# Computed effects of side-chain replacements in a minibinder against a DUF4352 domain protein

Target Phe32 is an aromatic side chain in a loop, with the acidic Glu31 and Glu34 close by in sequence. It belongs to a DUF4352 domain-containing protein from *Clostridium botulinum*. The rest of the site mixes aromatic residues (Tyr58, Tyr62, Tyr77, Tyr80), Pro78, and further acids (Asp60, Glu61, Glu82, Asp88).

The binder is an 83-residue helical minibinder. In the starting model, Ile45, Arg46 and Phe49 on its helix 2 met target Phe32, while Lys42 paired with target Glu31. On helix 1, binder Lys18 and Arg29 paired with target Asp88 and Glu82.

Replacements were tried in steps, each on the best design so far, called the template. Nothing was measured in a laboratory: the structures were computed, and each effect was called from a structure prediction model's own scoring of the interface.

Target sequence: MTLNTPLLVETENGNYNLTIEGARATDNRNEFSEKEVKQVVFLDYTYENVSFDKDDLYIDEYAFQVLDDEGNVLDTYPVYDENRTPKDTPVGGKCKASGTFAVPTDSKNLNVTFVRGSQKVAKIIVPIN

Starting binder sequence: GLLEDLEEVLDILAKSEKPEGEVMRKLYRIGKNYDFISPEIKEVIREIFQKAWRYKLAGHEKKKFVQEAKEKLVEIYKRLGLN

## 1. Positions 32, 46 and 56

The effect of lysine 32 to glutamine, arginine 46 to tyrosine and lysine 56 to methionine on target engagement was a large predicted reduction relative to the template, which was kept. Binder Lys32 had hydrogen-bonded to the backbone of target Arg29, and Arg46 to that of target Glu31 while also covering Phe32. Binder Lys56 had paired with target Glu61 and lain against Tyr62. The new model gave no reliable placement. All three replacements removed a positive charge, which may have hurt beside an acidic surface, but their shares cannot be separated.

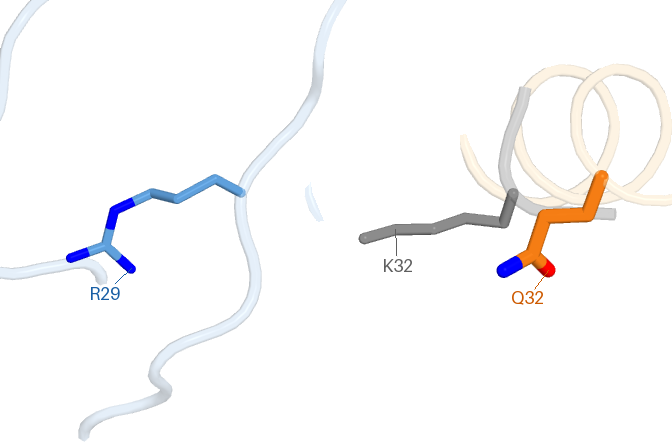
Lysine 32 to glutamine near target Arg29, laid onto the earlier design's pose, with the old side chain gray, the new one orange and the target's residues blue. The close-ups each come from a single predicted structure, whose polar contacts are dashed; the text follows the consensus of the predictions, so the two can differ.

## 2. Positions 16, 23 and 45

With serine 16 to isoleucine, valine 23 to isoleucine and isoleucine 45 to phenylalanine introduced, the predicted affinity rose plainly, and this design became the template. Binder residues 16 and 23, both on helix 1, had no steady target contact before or after. Residue 45 lay against target Phe32 in both forms; the new aromatic ring may suit that aromatic neighbor better. The pose also shifted: binder Gly21 gained a backbone hydrogen bond to target Asp60, Met24 reached Tyr80 and Arg25 paired with Glu61, while Lys18 lost Tyr58 and Asp88, and Arg25 lost Thr85. No single replacement can be credited.

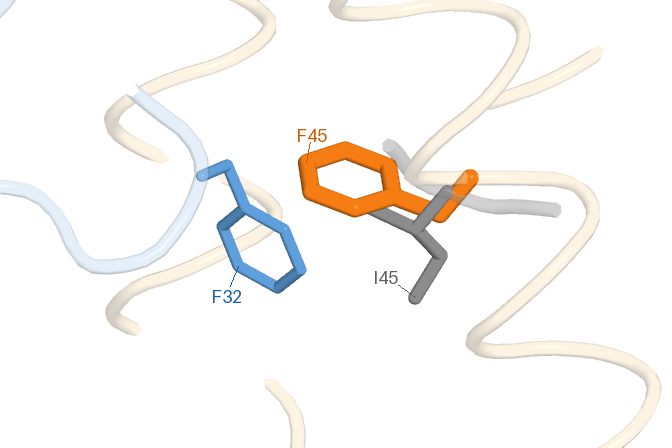
Isoleucine 45 to phenylalanine beside target Phe32.

## 3. Position 42

Due to lysine 42 to tyrosine, the interaction was predicted to be severely undermined, and the template stood. Binder Lys42, on helix 2, had formed a salt bridge with target Glu31 and rested against Phe32. The variant's pose was too uncertain to read. Tyrosine carries no positive charge to pair with the glutamate, a likely part of the loss since this was the only replacement.

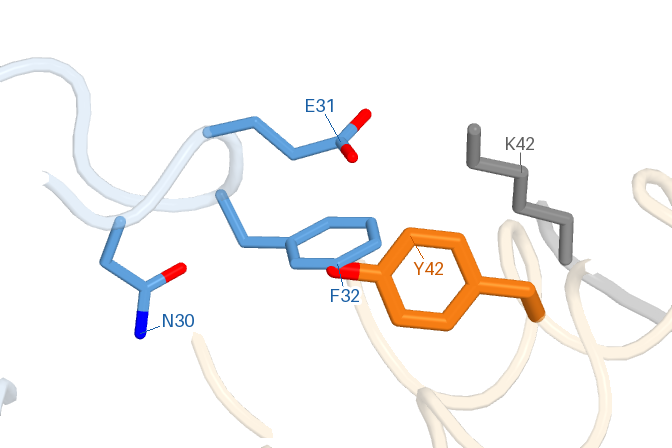
Lysine 42 to tyrosine near target Asn30, Glu31 and Phe32, laid onto the earlier design's pose.

## 4. Positions 20, 46 and 49

For glutamate 20 to leucine, arginine 46 to lysine and phenylalanine 49 to tyrosine, the computed binding call was much weaker than the template, which was retained. Yet many contacts survived. Binder Leu20 lay against target Tyr58, where Glu20 had only grazed Tyr62; Lys46 still covered Phe32; and Tyr49 kept Phe32 and Pro78 while exchanging its packing on Asn30 for a hydrogen bond. Binder Tyr28 lost a hydrogen bond to target Asn28. These changes do not account for so large a drop.

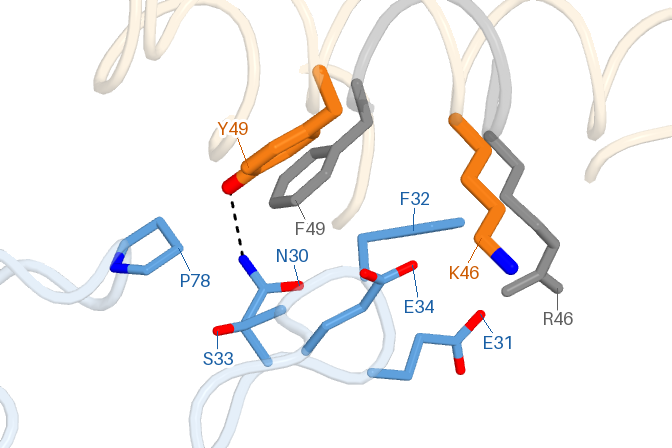
Phenylalanine 49 to tyrosine and arginine 46 to lysine, with target Asn30, Glu31, Phe32, Ser33, Glu34 and Pro78.

## 5. Position 29

With arginine 29 to glutamate, the binder was predicted likely to be looser than the template, which stayed in place. On helix 1, binder Arg29 had lain along target Glu82. Its replacement put a second negative charge close to that acid, and repulsion is the probable reason for the loss. Binder Tyr28 also gave up its contact with target Glu82 and its hydrogen bond to Asn28.

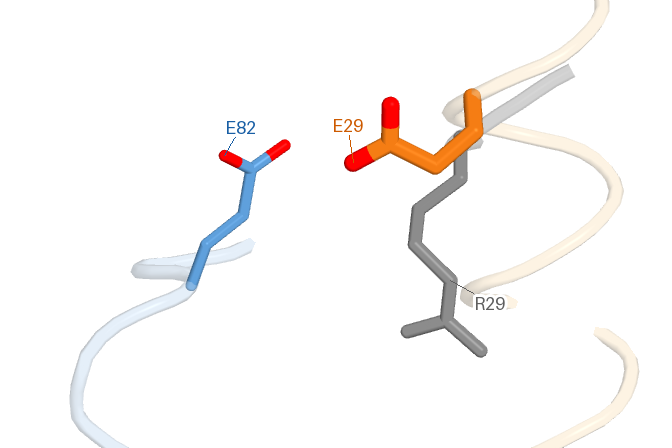
Arginine 29 to glutamate near target Glu82.

## 6. Positions 21, 22 and 42

The predicted outcome for glycine 21 to proline, glutamate 22 to leucine and lysine 42 to glutamine was a large loss of affinity, so the template was unchanged. Binder Gly21 had made a backbone hydrogen bond to target Asp60, Glu22 had touched Tyr58 only lightly, and Lys42 had held Glu31 and Phe32. No dependable new pose emerged. Neutral glutamine cannot keep the salt bridge to target Glu31, which may have contributed, but the three effects remain entangled.

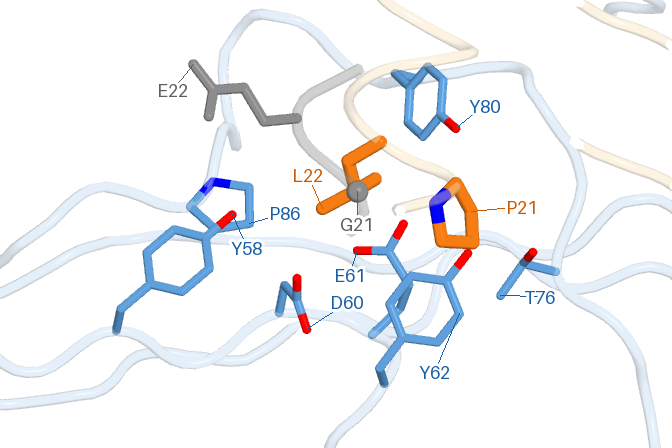
Glycine 21 to proline and glutamate 22 to leucine, laid onto the earlier design's pose, with target Tyr58, Asp60, Glu61, Tyr62, Thr76, Tyr80 and Pro86.

## 7. Position 20

The effect of glutamate 20 to aspartate on target engagement was predicted to be a large reduction relative to the template, which was kept. Binder Glu20, on helix 1, had made only marginal contact with target Tyr62. Aspartate has the same charge on a shorter side chain, and the model could not place the variant with confidence. The known contacts leave the size of this drop unexplained.

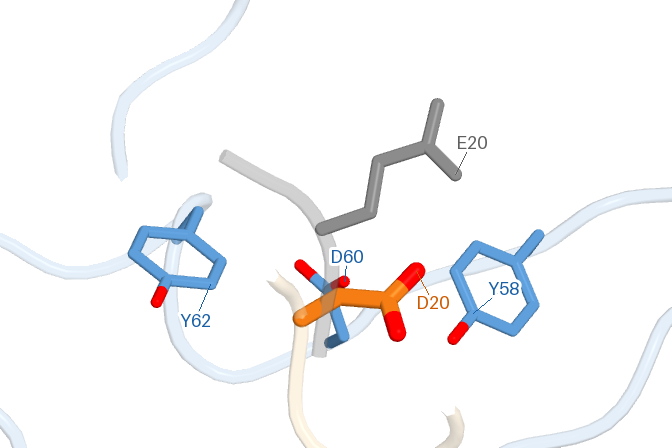
Glutamate 20 to aspartate near target Tyr58, Asp60 and Tyr62, laid onto the earlier design's pose.

## 8. Positions 28, 36 and 45

With tyrosine 28 to histidine, phenylalanine 36 to valine and phenylalanine 45 to glycine introduced, the predicted affinity fell sharply, and the template was not replaced. Binder Tyr28 had hydrogen-bonded to target Asn28 and covered Val79, Tyr80 and Glu82. Phe36, in the binder's loop, had brushed target Phe32, and Phe45 had lain firmly against it. The variant's own contacts could not be trusted. Glycine has no side chain to cover target Phe32, which is one plausible cause among three replacements.

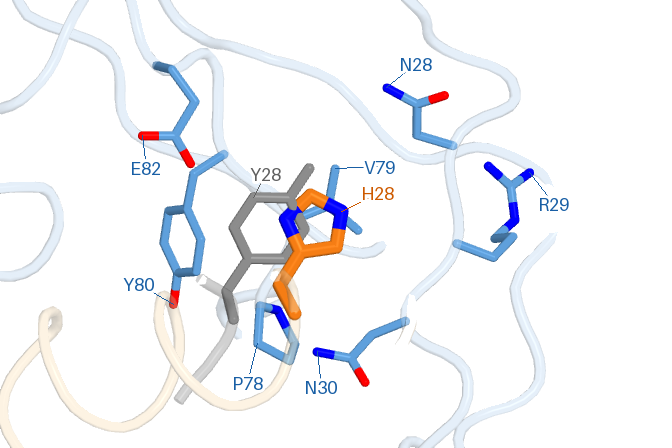
Tyrosine 28 to histidine, with target Asn28, Arg29, Asn30, Pro78, Val79, Tyr80 and Glu82.

## 9. Positions 24, 45 and 53

Due to methionine 24 to leucine, phenylalanine 45 to valine and tryptophan 53 to arginine, the interaction was predicted to be badly undermined, and the template carried on. Binder Met24 had lain on target Tyr80, Phe45 on Phe32, and Trp53 on Pro78. The resulting pose was unreliable. Exchanging tryptophan's broad nonpolar surface for a charged chain probably suited target Pro78 poorly, though the other two replacements may share the blame.

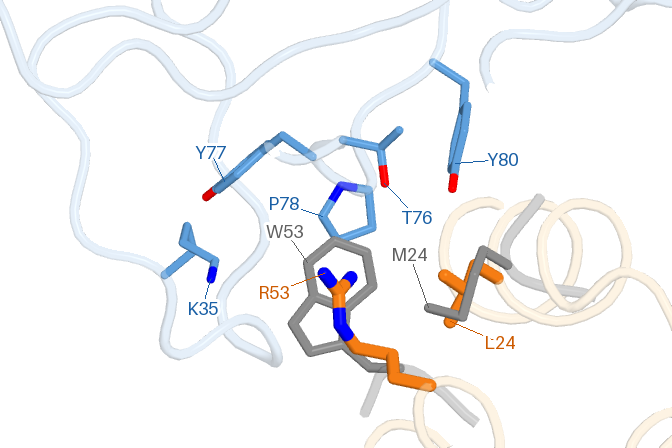
Tryptophan 53 to arginine and methionine 24 to leucine, with target Lys35, Thr76, Tyr77, Pro78 and Tyr80.

## 10. Positions 22, 25 and 42

For glutamate 22 to isoleucine, arginine 25 to tyrosine and lysine 42 to histidine, the computed binding call was far weaker than the template, which remained. Binder Arg25 had been well occupied, paired with target Glu61, resting on Tyr80 and Pro86, and hydrogen-bonded to the backbone of Ser98. Lys42 had held Glu31 and Phe32, while Glu22 had scarcely met Tyr58. No new contacts could be assigned. Tyrosine cannot replace arginine's charge opposite target Glu61, a possible factor that this combination does not isolate.

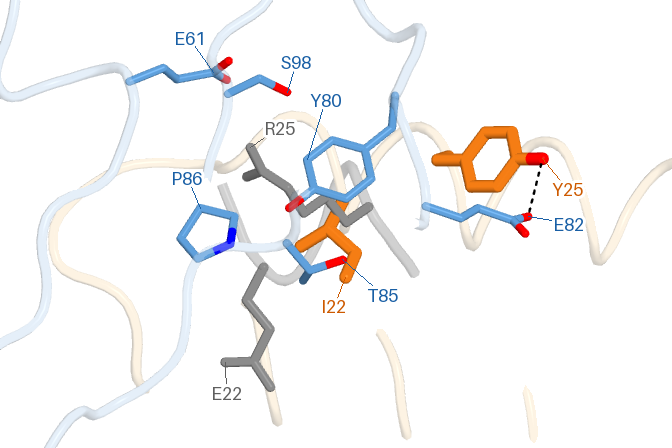
Arginine 25 to tyrosine and glutamate 22 to isoleucine, with target Glu61, Tyr80, Glu82, Thr85, Pro86 and Ser98.

## 11. Positions 28, 36 and 46

With tyrosine 28 to arginine, phenylalanine 36 to tyrosine and arginine 46 to lysine, the binder was predicted likely to be much looser than the template, which was held. Binder Tyr28 had covered target Val79, Tyr80 and Glu82 and hydrogen-bonded to Asn28; Phe36 and Arg46 had both met Phe32, the former faintly. The model settled on no credible arrangement. Loss of the aromatic ring at binder position 28 may have mattered, but the cause cannot be pinned to one site.

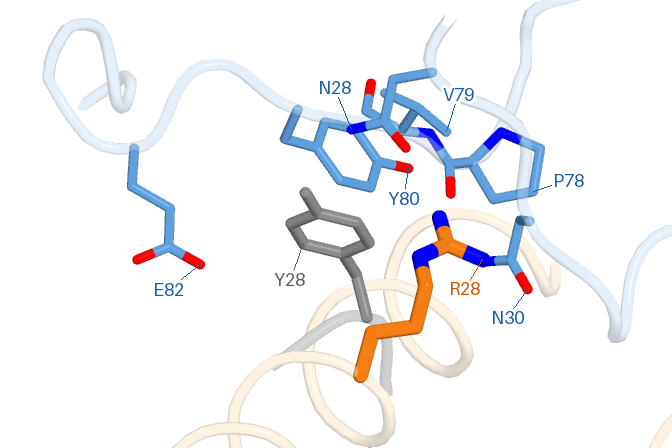
Tyrosine 28 to arginine, laid onto the earlier design's pose, with target Asn28, Asn30, Pro78, Val79, Tyr80 and Glu82.

## 12. Position 17

The predicted outcome for glutamate 17 to glutamine was no real change in affinity, and the template was left as it was. This helix 1 position had no steady target contact in either form, which fits the flat result. Elsewhere, the binder lost the Gly21 backbone hydrogen bond to target Asp60 and the Tyr28 hydrogen bond to target Asn28, without a visible penalty.

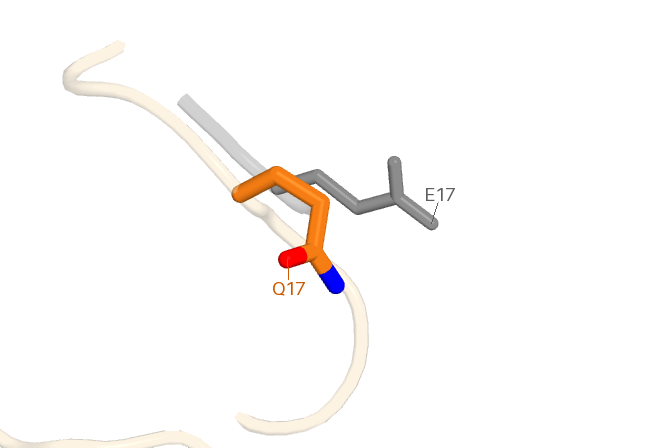
Glutamate 17 to glutamine, with no target residue close enough to be drawn.

## 13. Position 49

The effect of phenylalanine 49 to alanine on target engagement was predicted to be a reduction relative to the template, which was kept. Binder Phe49, on helix 2, had covered target Asn30, Phe32 and Pro78; alanine had no steady contact. The small side chain probably left much of that surface uncovered. The pose shifted as well. Binder Met24 moved from target Tyr80 to Pro78 and gained a backbone hydrogen bond to Asn30, Arg25 exchanged Glu61 for Glu82, and Gly21 lost Asp60.

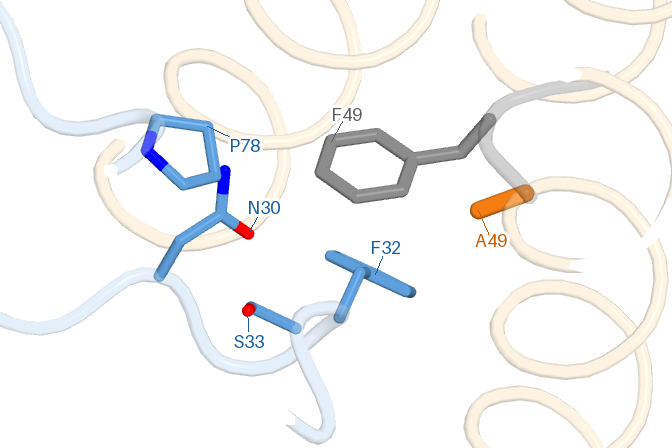
Phenylalanine 49 to alanine near target Asn30, Phe32, Ser33 and Pro78.

## 14. Positions 32, 42 and 49

With lysine 32 to asparagine, lysine 42 to arginine and phenylalanine 49 to tyrosine introduced, the predicted affinity dropped heavily, so the template was not updated. Binder Lys32 had paired with target Glu82, Lys42 with Glu31, and Phe49 had covered Asn30, Phe32 and Pro78. The new pose was not dependable. Asparagine's lack of charge opposite target Glu82 may be part of the reason, though arginine at position 42 kept its charge and the three effects were not separated.

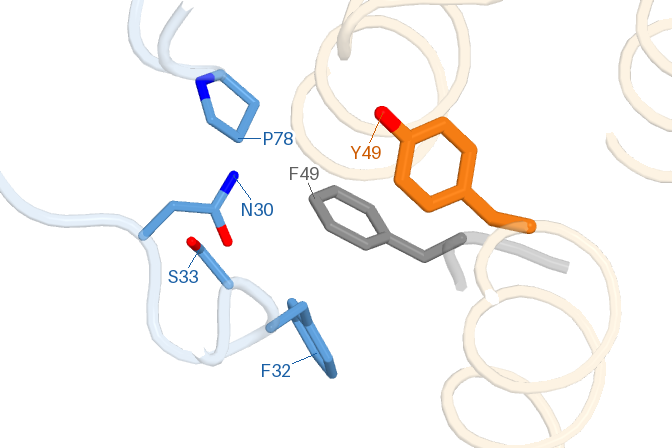
Phenylalanine 49 to tyrosine near target Asn30, Phe32, Ser33 and Pro78, laid onto the earlier design's pose.

## 15. Position 19

Due to proline 19 to glutamine, the interaction was predicted to be plainly reinforced, and this design became the new template. The gain came although binder Pro19 had lain on target Tyr62 and Gln19 had no steady contact. In the shifted pose, binder Asp11 paired with target Lys54 and Glu17 covered Tyr62, though near the like-charged Asp60. Binder Gly21, Met24 and Arg25 lost their contacts with target Asp60, Tyr80 and Glu61. Glutamine generally suits a helix better than proline, which may have helped indirectly.

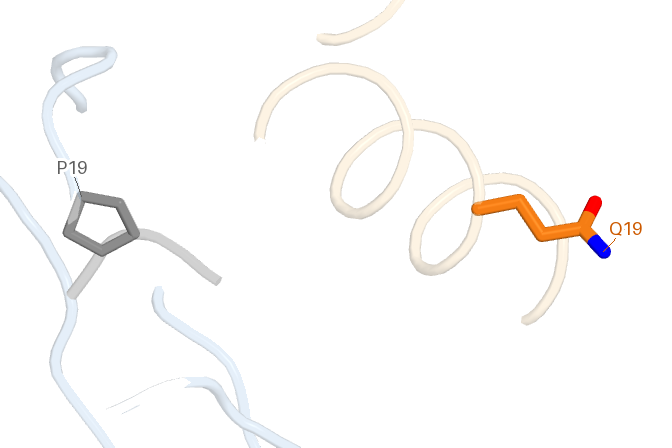
Proline 19 to glutamine, with the old binder laid onto the new pose and no target residue close enough to be drawn.

## 16. Positions 42, 45 and 49

For lysine 42 to arginine, phenylalanine 45 to valine and phenylalanine 49 to leucine, the computed binding call was far weaker than the template, which was retained. All three binder residues had met target Phe32; Lys42 had also paired with Glu31, and Phe49 had reached Asn30 and Pro78. The variant's contacts stayed unresolved. Two aromatic rings were lost beside an aromatic target residue, a likely but unproven cause.

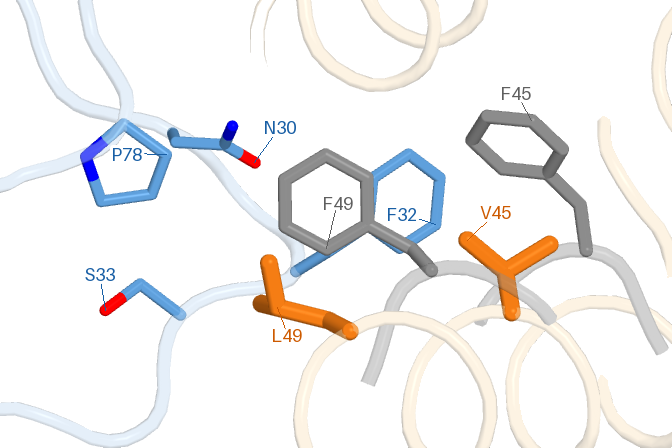
Phenylalanine 49 to leucine and phenylalanine 45 to valine, with target Asn30, Phe32, Ser33 and Pro78.

## 17. Position 18

With lysine 18 to glutamate, the binder was predicted likely to be looser than the template, which stayed. Binder Lys18 had rested on target Tyr58 and paired with Asp88. Glutamate kept the tyrosine but sat near a like charge at Asp88, which probably weakened the site even though binder Lys15 now paired with that acid. Binder Met24 regained target Tyr80. Against this, Asp11 left Lys54 for the neighborhood of the like-charged Asp55, Glu17 lost Tyr62, and Glu71 lost a hydrogen bond to Ser118.

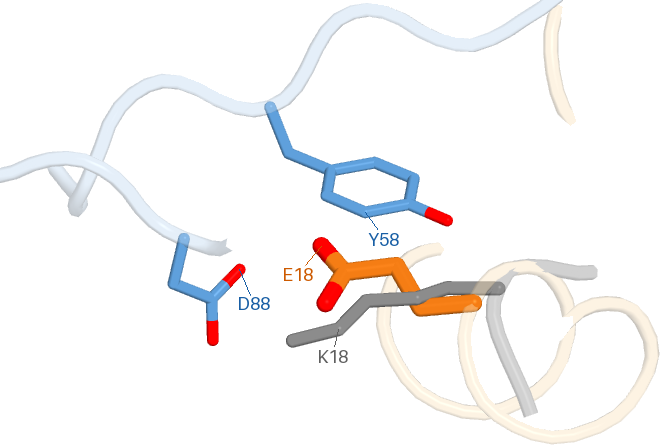
Lysine 18 to glutamate near target Tyr58 and Asp88.

## 18. Positions 37, 53 and 80

The predicted outcome for isoleucine 37 to lysine, tryptophan 53 to phenylalanine and leucine 80 to glutamate was a large loss of affinity, and the template was kept. Binder residues 37 and 80 had no steady target contact in either form. Trp53 had covered target Thr76, Tyr77 and Pro78; the smaller phenylalanine kept only Pro78, a plausible contributor. In a shifted pose, binder Arg25 gained target Glu61 and the backbone of Ser98, but Asp11 lost Lys54 and Glu17 lost Tyr62.

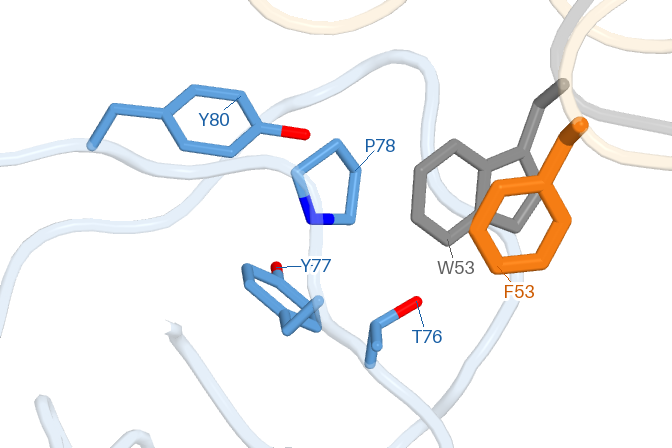
Tryptophan 53 to phenylalanine near target Thr76, Tyr77, Pro78 and Tyr80.

## 19. Positions 7, 18 and 32

The effect of glutamate 7 to phenylalanine, lysine 18 to arginine and lysine 32 to arginine on target engagement was a large predicted reduction relative to the template, which was not displaced. Binder Lys18 had held target Tyr58 and Asp88, Lys32 had paired with Glu82, and Glu7 had grazed Lys54. None of the three new side chains kept a steady contact in the shifted pose, and binder Asp11 and Glu17 lost target Lys54 and Tyr62. Since both arginines preserved the positive charge, charge alone does not explain the result.

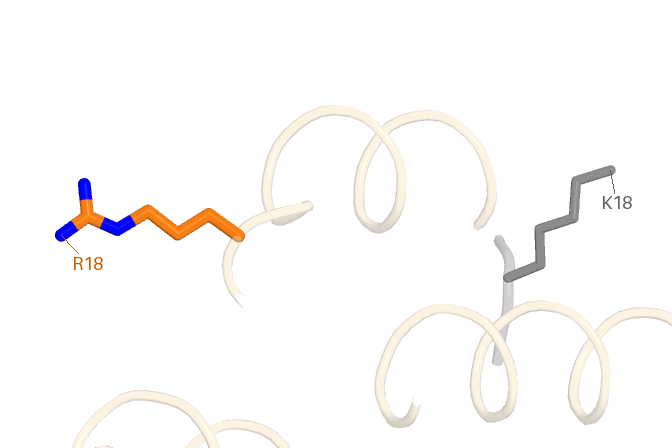
Lysine 18 to arginine, with the old binder laid onto the new pose and no target residue close enough to be drawn.

## The overall best design

The best design was the template set at step 15. It carries isoleucine 16, glutamine 19, isoleucine 23 and phenylalanine 45, and was predicted to bind far better than the starting design.

Best binder sequence: GLLEDLEEVLDILAKIEKQEGEIMRKLYRIGKNYDFISPEIKEVFREIFQKAWRYKLAGHEKKKFVQEAKEKLVEIYKRLGLN

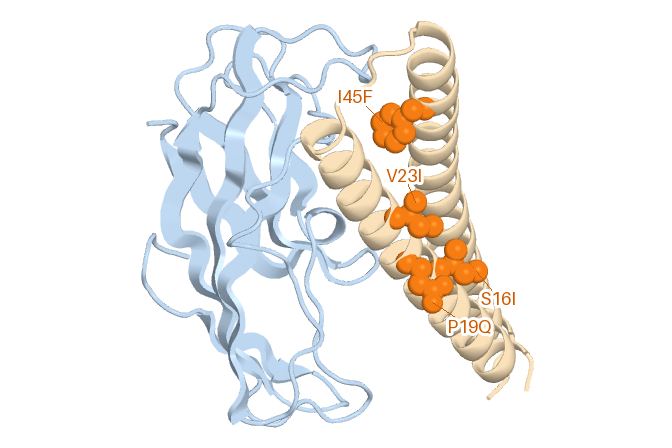
The whole final complex, with the target pale blue, the binder pale orange and the side chains that differ from the start shown as orange spheres.

## What this target wants from a binder

The predictions favor an aromatic patch on binder helix 2 against target Phe32 and Pro78. Phenylalanine 49 has the clearest support, because alanine alone weakened the design; tyrosine and leucine there appeared only in losing combinations. Phenylalanine 45 arrived in a favorable group, and valine or glycine in its place featured only in losing groups. Tryptophan 53 fits the same picture, with the same doubt.

Around that patch, the predictions favor positive side chains facing the target's acids. Lysine 42 suits Glu31: tyrosine alone cost a great deal, and glutamine, histidine and even arginine fared badly in combination. On helix 1, lysine 18 opposite Asp88 and arginine 29 opposite Glu82 should not become acidic. Lysine 32, also near Glu82, is best kept, though its replacements were never tested alone.

Some positions count without an obvious contact. Glutamine 19 was favored over proline despite touching nothing steadily, and shortening glutamate 20 to aspartate was costly for reasons the contacts do not show. Glutamate 17 tolerated glutamine before step 15, but it later gained contact with Tyr62, so that tolerance may not carry over. What the predictions most clearly advise against is negative charge beside Glu82 or Asp88, loss of the ring at position 49, and loss of lysine at position 42.